# Side-chain replacements in a nanobody against a DUF2188 protein

The target was a bacterial DUF2188 domain-containing protein.

Target sequence: MSLSILQLVGSHGGWRLIDNGTPSFWFLEREQAMQIARVIADSRAGLRFIPTRIEAENDAGELELVASFP

Starting nanobody, numbered sequentially: QVQLQESGGGLVQAGGSLRLSCTTSGFTFDDYLLSWFRQAPGEEREFVGAIDVRSGKTSYADSVKGRFTISRDNAKNTFYLQMNSLKTEDTAVYYCAAKDIERGGASPSPVYWGQGTQVTVSS

Here is the predicted structure of the unmutated complex.
């Protein structure tokens, strides 16, 4: 079973969504990035049955698991 | 082949309104997150808002909440950005985008972009 990982990383004063290693959307606000990541992850897990995890950089610049779908 | 094309951009005075359209082909709306971004010179292409077609849920950047609205017309393969109460800070090239949200894991999940339409808000 393929694993799907969305990562939110700090970039240019905002946040970059990285989708399984591919950079994509940029967001000024972390909460906005999280909201969009949750929309994508929920759709993948709920509609396509692809388990998806969201990781985000913490204040120390380290990626943390912040949500799992399911 | 996935294609997106924006229209409706132009010059408008602060406080005015514009409606942007994004005409699409080559994909089914249900499989994509439909979104708008904007980019001023020298800046990142910034999120404006998105709609998840299946749920109808929308999400907006804080800077545009209450002023901008995304809608869609599935029969016309078109989605829209209604921009009200425009400010000079809204001046940018606006891009529509579609991200495949049904793939993950072993497959690439690309973003498809339009060519952009200029919106200029004068004071």
């Amino acid at each position: 079973m393929s694993l799907s990982i969305l990562q939110l990383v700090g970039s240019h004063g905002g946040w970059r969504l990285i989708d399984n290693g591919t950079p994509s959307f940029w967001f000024l606000e972390r909460e906005q990035a999280m909201q969009i990541a949750r929309v994508i992850a929920d759709s993948r897990a709920g509609l396509r049955f692809i388990p998806t995890r969201i990781e985000a950089e913490n204040d120390a610049g380290e990626l943390e698991l912040v949500a799992s779908f399911p | 082949q996935v294609q997106l094309q924006e229209s409706g951009g132009g010059l408008v005075q602060a406080g005015g309104s514009l409606r942007l359209s994004c005409t699409t082909s080559g994909f089914t709306f249900d499989d994509y997150l439909l979104s708008w971004f904007r980019q001023a010179p020298g800046e990142e292409r910034e999120f404006v808002g998105a709609i998840d077609v299946r749920s109808g849920k929308t999400s907006y950047a804080d800077s545009v909440k209450g002023r901008f609205t995304i809608s869609r017309d599935n029969a016309k393969n078109t989605f829209y950005l209604q921009m009200n109460s425009l400010k000079t800070e809204d001046t940018a090239v606006y891009y529509c985008a579609a991200k495949d949200i049904e793939r993950g894991g072993a497959s690439p999940s690309p973003v498809y972009w339009g060519q952009g339409t200029q919106v200029t808000v004068s004071s």

Nothing was measured in a laboratory, and every structure and outcome here is a computed prediction.

1. The first trial replaced D with E at position 100, in the binder's CDR3, where the aspartate grazed target R44. The predicted consequence was weaker binding. E100 held no steady contact and the pose shifted, costing the backbone hydrogen bond from binder F47 to target W26, the packing of binder K99 against target I40, and the salt bridge from binder E102 to target R48. Since the charge was unchanged, the extra length may have disturbed the loop. The starting nanobody remained the best design so far.

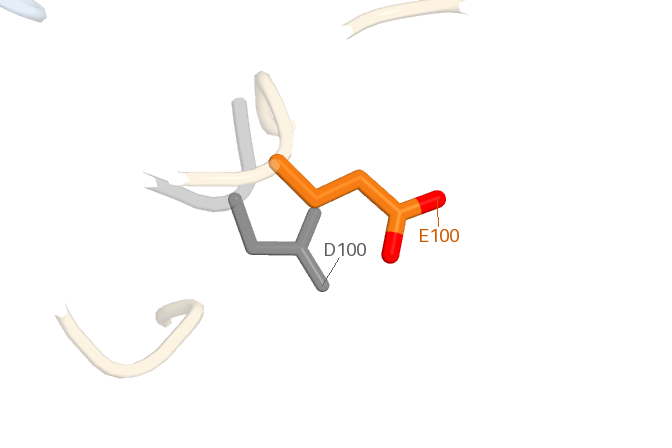
D to E at position 100, with the old binder laid onto the new pose, the old side chain gray and the new orange; target residues, blue in other close-ups, are too distant to draw. Each close-up shows one of several predicted models, with close polar atoms joined by dashes; the text follows the consensus of the predictions, so the two can differ.

2. The replacement was R to F at position 54, in CDR2. The arginine lay against target L47, near the like charge of target R48. With phenylalanine there, the target was predicted to find the binder a looser partner. F54 still met L47, while binder L33 and D62 gained packing with target I40 and E29, respectively. These contacts did not explain the loss, and arginine stayed.

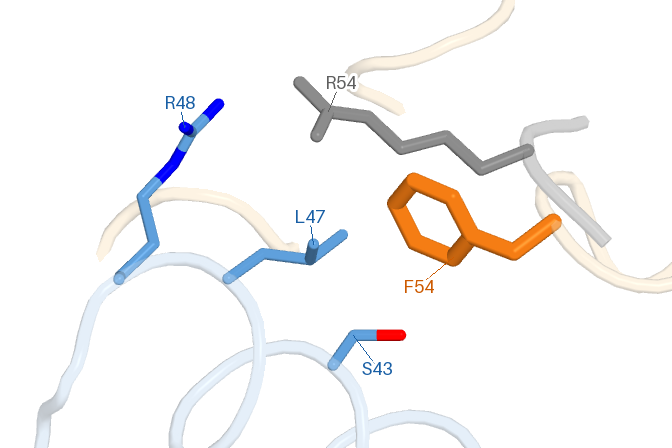
R to F at position 54, with target S43, L47 and R48.

3. Next came D to F at position 52, where the CDR2 aspartate rested against V39 in a target helix. Compared with the best design so far, the variant lost predicted affinity and was set aside. It could not be placed reliably on the target, so its contacts were unknown. The ring may have been too bulky for the space beside V39.

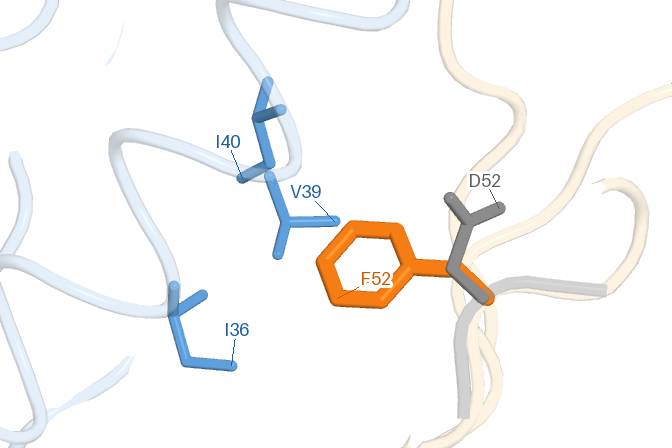
D to F at position 52, laid onto the earlier design's pose, with target I36, V39 and I40.

4. This trial changed E to V at position 102, in CDR3, where the glutamate lay along target R48 and formed a salt bridge with it. Predicted binding improved, and the replacement was carried forward. V102 packed against both target L47 and R48. Binder D31 lost its own salt bridge to R48, but binder D62 gained packing and a backbone hydrogen bond with target E29, and binder P108 met target T22. Covering the leucine and the arginine's hydrocarbon stem was probably worth more than pairing charges.

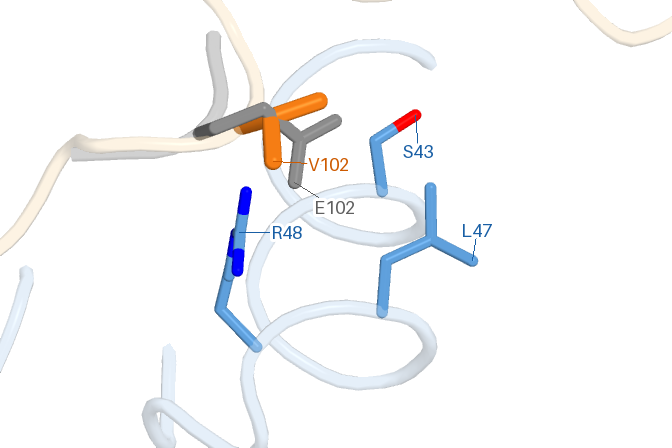
E to V at position 102, with target S43, L47 and R48.

5. In CDR2, S to D at position 59 replaced a serine that hydrogen-bonded to target Q35. The target was predicted to find this variant a far looser partner, and serine was retained. No dependable pose emerged. One possible reason is that this polar site suits a small, neutral hydroxyl and tolerates little added charge or bulk.

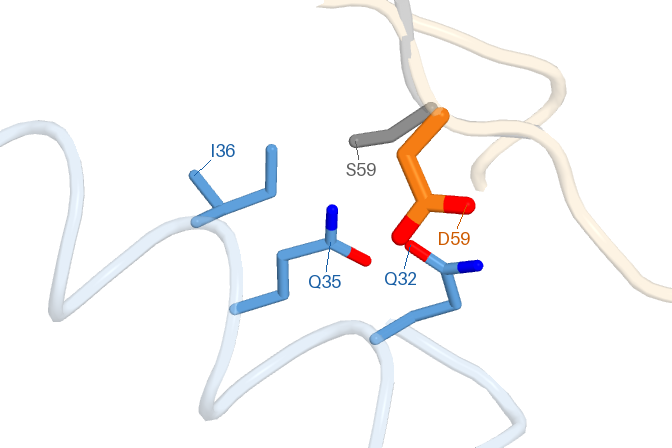
S to D at position 59, laid onto the earlier design's pose, with target Q32, Q35 and I36.

6. The replacement G to D at position 104 altered a CDR3 glycine that brushed target R44 and I50. Against the best design so far, predicted affinity was about the same, so glycine stayed. D104 leaned on I50 but formed no salt bridge with R44, which may be why the charge brought no benefit.

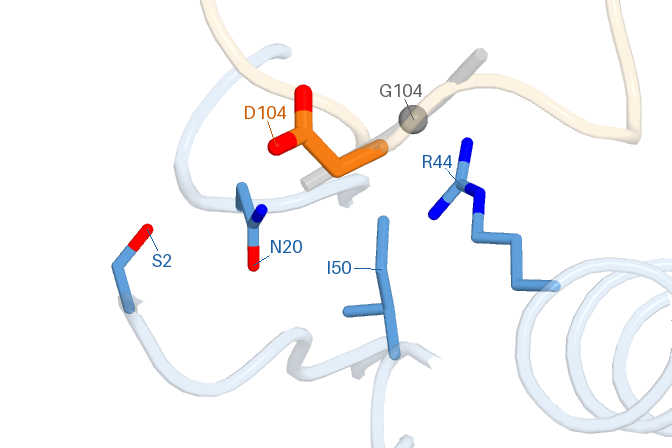
G to D at position 104, with target S2, N20, R44 and I50.

7. The same glycine, in marginal contact with target R44 and I50, was next changed from G to A at position 104. Predicted binding held, and the replacement was not kept. The methyl group reached both target residues, suggesting that there was room for a side chain but little reward for this packing alone.

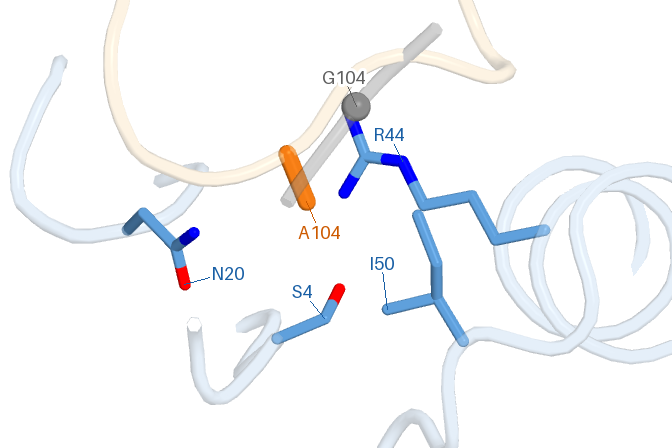
G to A at position 104, with target S4, N20, R44 and I50.

8. One residue along, G to Y at position 105 replaced a glycine whose backbone hydrogen-bonded to target N20. With tyrosine built in, the binder was modelled as a looser partner, and glycine was retained. The ring reached target S2, S4 and I50, but the N20 bond disappeared. So did the backbone hydrogen bonds from binder Y60 and D62 to target Q32 and E29, and the contact of binder P108 with target T22. Glycine probably let the backbone approach N20 in a way that tyrosine could not.

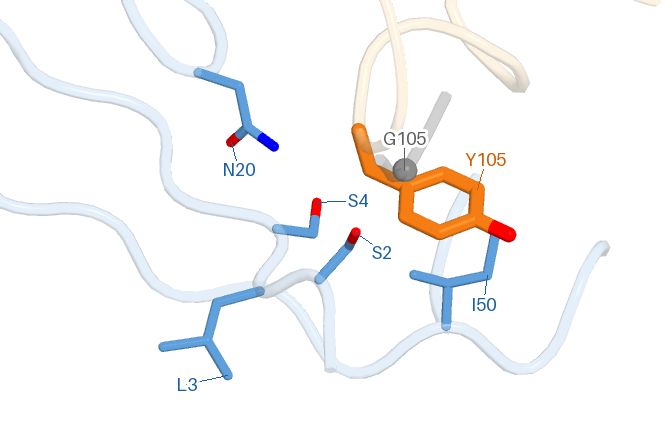
G to Y at position 105, with target S2, L3, S4, N20 and I50.

9. This trial made R to I at position 54, where the arginine lay against target L47. Relative to the best design so far, the variant showed a large loss of predicted affinity and was dropped. I54 still touched L47, but binder L33 left target I36, and binder F47 and Y60 lost their backbone hydrogen bonds to target W26 and Q32. A hydrophobic partner for L47 was apparently not enough, and arginine's long, flexible chain may have helped the binder sit properly.

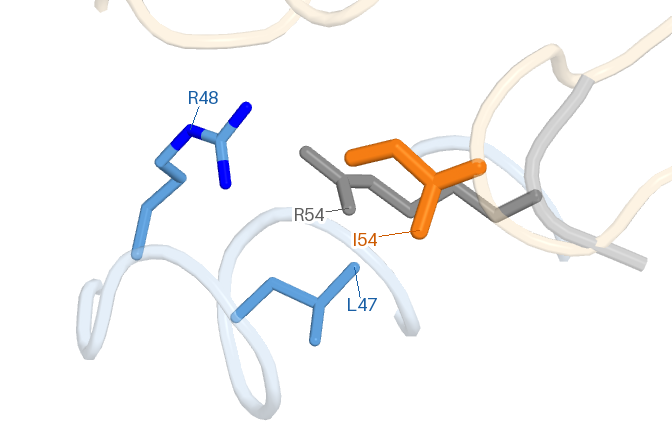
R to I at position 54, with target L47 and R48.

10. The replacement K to S at position 57 shortened a CDR2 residue with no lasting target contact. Binding was predicted to stay about the same, and lysine remained. Serine made no steady contact either, and binder P108 lost its contact with target T22. Position 57 seemed to contribute little to the interface.

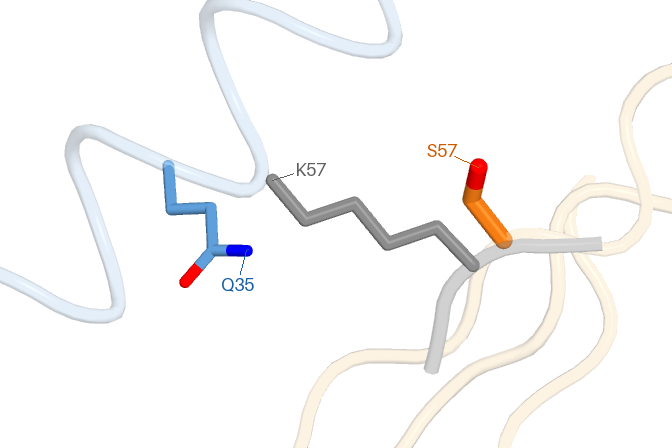
K to S at position 57, with target Q35.

11. In CDR3, A to L at position 106 enlarged a residue that only skimmed target S2. The target was predicted to find this an essentially unchanged partner, so alanine stayed. L106 packed against target I50, while binder G105 lost its hydrogen bond to target N20 and binder P108 left target T22. The gain and losses may have cancelled.

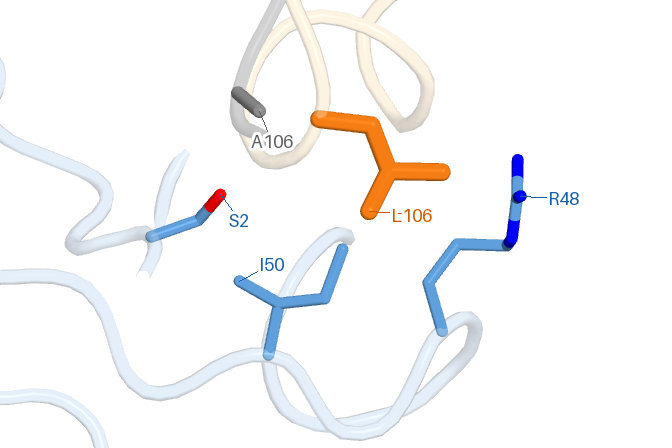
A to L at position 106, with target S2, R48 and I50.

12. Next was D to Y at position 100, again replacing the aspartate that grazed target R44. Predicted affinity fell far below that of the best design so far, and the variant was discarded. There was no reliable pose to inspect. With glutamate also disfavored, the short aspartate seemed likely to matter for the shape of CDR3, despite its slight contact with the target.

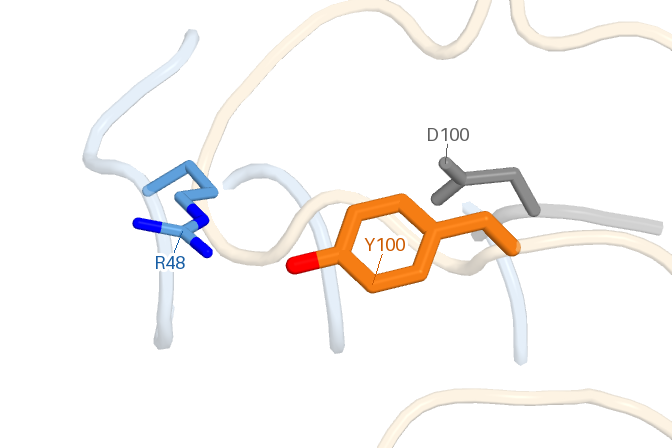
D to Y at position 100, laid onto the earlier design's pose, with target R48.

13. This trial changed S to T at position 107, where the CDR3 serine lightly touched target N20. The computed result was better binding, and threonine was carried forward. T107 had no steady target contact, binder D62 lost its backbone hydrogen bond to target E29, and binder P108 left target T22. The contacts did not account for the gain.

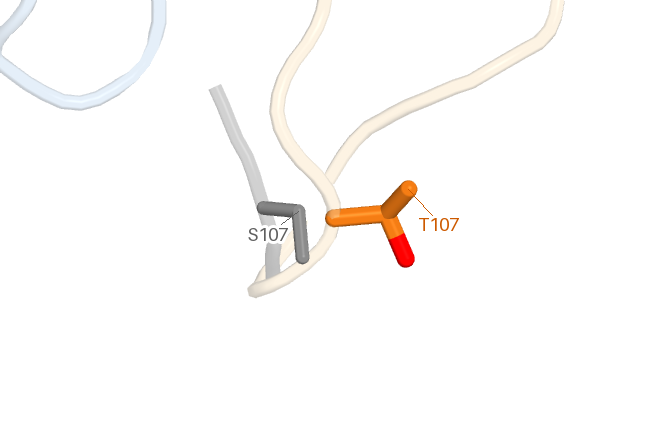
S to T at position 107, with no target residue near enough to draw.

14. The replacement P to G at position 108 removed a CDR3 proline that by then had no stable target contact. The target was predicted to find this binder a tighter partner, and it became the best design so far. G108 only brushed target D19, N20 and R44, but backbone hydrogen bonds formed from binder T107 to target T22, binder S109 to target D19, and binder D62 to target E29. Removing the rigid ring probably let the neighboring backbone settle against the target's strand residues.

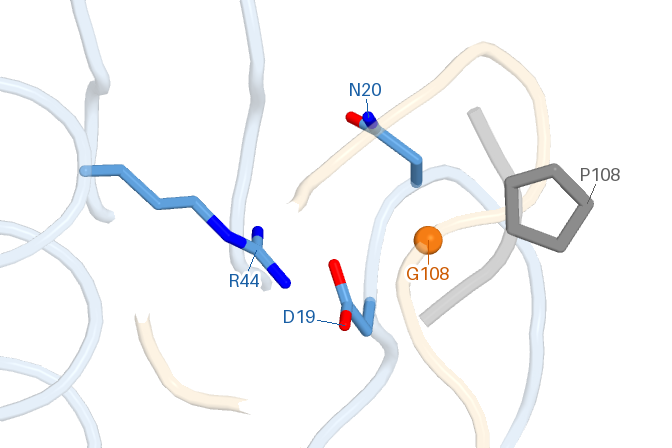
P to G at position 108, with target D19, N20 and R44.

15. Three replacements came together: R to S at position 54, V to A at position 102, and T to S at position 107. Beforehand, R54 met target L47, V102 covered target L47 and R48, and the T107 backbone bonded to target T22. Compared with the best design so far, predicted affinity dropped, and none was kept. S54 merely grazed target S43 and L47, A102 reached only R48, and S107 preserved the T22 bond. Binder I101 gained a backbone hydrogen bond to target R44, while binder L33 left target I36. Uncovering L47 was a plausible cause, though no single replacement could be blamed.

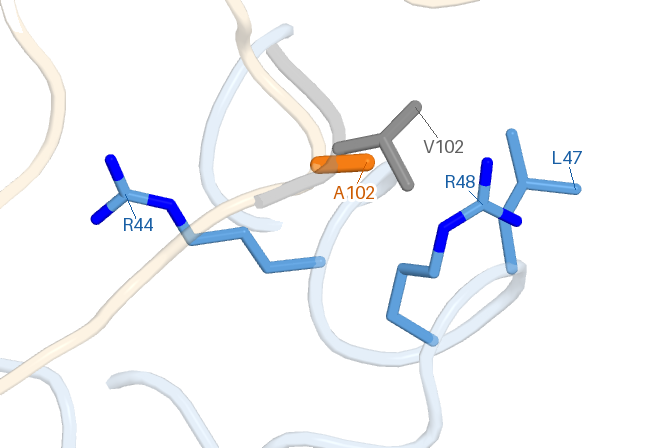
V to A at position 102, with target R44, L47 and R48.

16. This trial combined R to Y at position 103, G to P at position 104, and T to Y at position 107, all in CDR3. R103 had a backbone hydrogen bond to target R44 and sat near the like charge of target R48, G104 brushed target R44 and I50, and the T107 backbone bonded to target T22. Predicted binding improved, and all three were carried forward. Y103 packed against R48 and hydrogen-bonded to it in place of the R44 bond, P104 nestled against target S4, R44 and I50, and Y107 kept the T22 bond. Less repulsion, added packing and a stiffer loop could each have helped, but their shares were not separated.

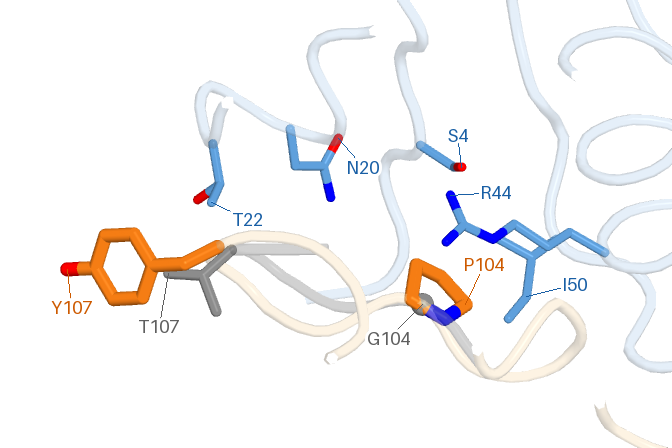
G to P at position 104 and T to Y at position 107, with target S4, N20, T22, R44 and I50.

17. The replacements were S to T at position 59, Y to E at position 103, and G to I at position 108. S59 had hydrogen-bonded to target Q32 and Q35, Y103 had engaged target R48, and G108 had skimmed target D19 and N20. With all three built in, the binder was predicted to be a far looser partner and was set aside. T59 touched Q35 without either hydrogen bond, E103 made a salt bridge to R48 and a backbone bond to target R44, and I108 found no steady contact. Binder K99 gained packing with target D19 and binder I101 a backbone bond to R44, but binder G105, Y107 and S109 lost their backbone bonds to target N20, T22 and D19. The lost hydrogen bonds probably outweighed the new charge pair, though no replacement was tested alone.

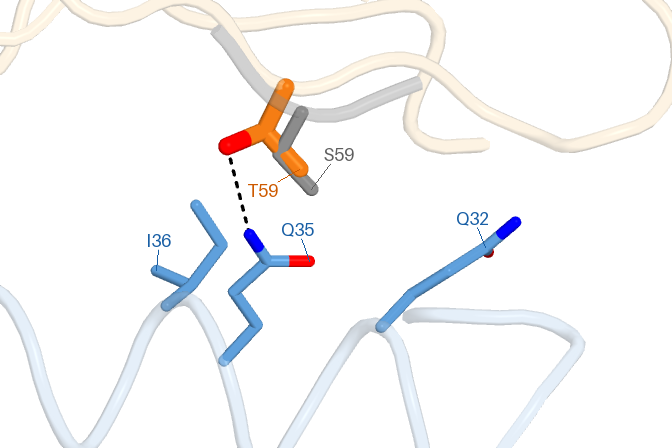
S to T at position 59, with target Q32, Q35 and I36.

18. At the base of CDR3, A to L at position 97 enlarged a residue that just reached target F25. Against the best design so far, the variant showed a large loss of predicted affinity, and alanine stayed. L97 packed against F25, but binder F37, K99, V111 and W113 already surrounded that ring, so leucine may have crowded a filled pocket.

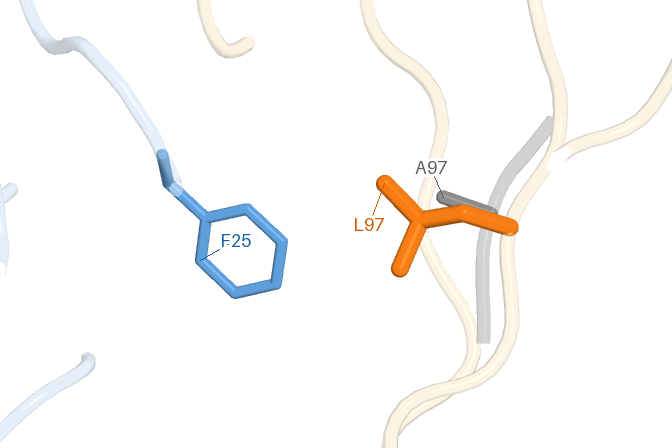
A to L at position 97, with target F25.

The best design overall came from trial 16 and was predicted to bind far better than the start. It carried E to V at position 102, R to Y at position 103, G to P at position 104, S to Y at position 107, and P to G at position 108.

Final nanobody: QVQLQESGGGLVQAGGSLRLSCTTSGFTFDDYLLSWFRQAPGEEREFVGAIDVRSGKTSYADSVKGRFTISRDNAKNTFYLQMNSLKTEDTAVYYCAAKDIVYPGAYGSPVYWGQGTQVTVSS

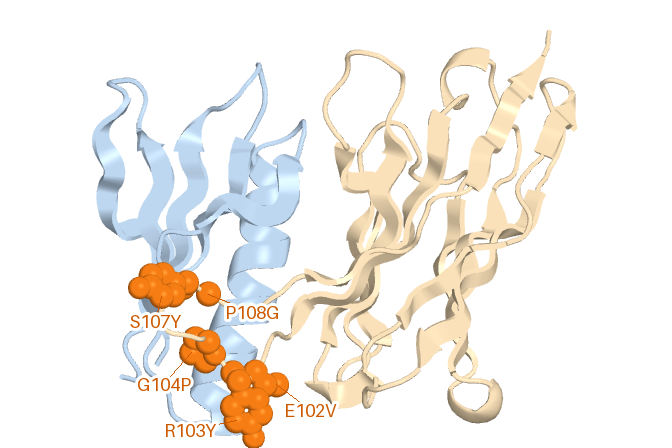
The final complex, with the target pale blue, the binder pale orange, and side chains that differ from the start as orange spheres.

The predictions favored a binder that enclosed target F25 with F37, K99, V111 and W113, paired the backbone of its F47 with target W26, and laid L33, F47 and I101 against the target helix. Salt bridges joined binder E44 to target R16 and binder K99 to target D19. None of these binder positions was varied, so their importance was inferred from contacts alone.

Around target L47, R48 and I50, the predictions favored a long arginine at binder position 54, a compact hydrophobic valine at 102, and Y103 and P104 as a set with Y107. They also favored a small hydroxyl at 59 for target Q32 and Q35, and glycines at 105 and 108, which appeared to let the CDR3 backbone bond to target D19, N20 and T22. They disfavored the larger side chains tried at binder positions 52, 59, 97, 100 and 105, and hydrophobic substitutes at 54. Added packing generally brought no predicted benefit when it came at the cost of that network of backbone hydrogen bonds.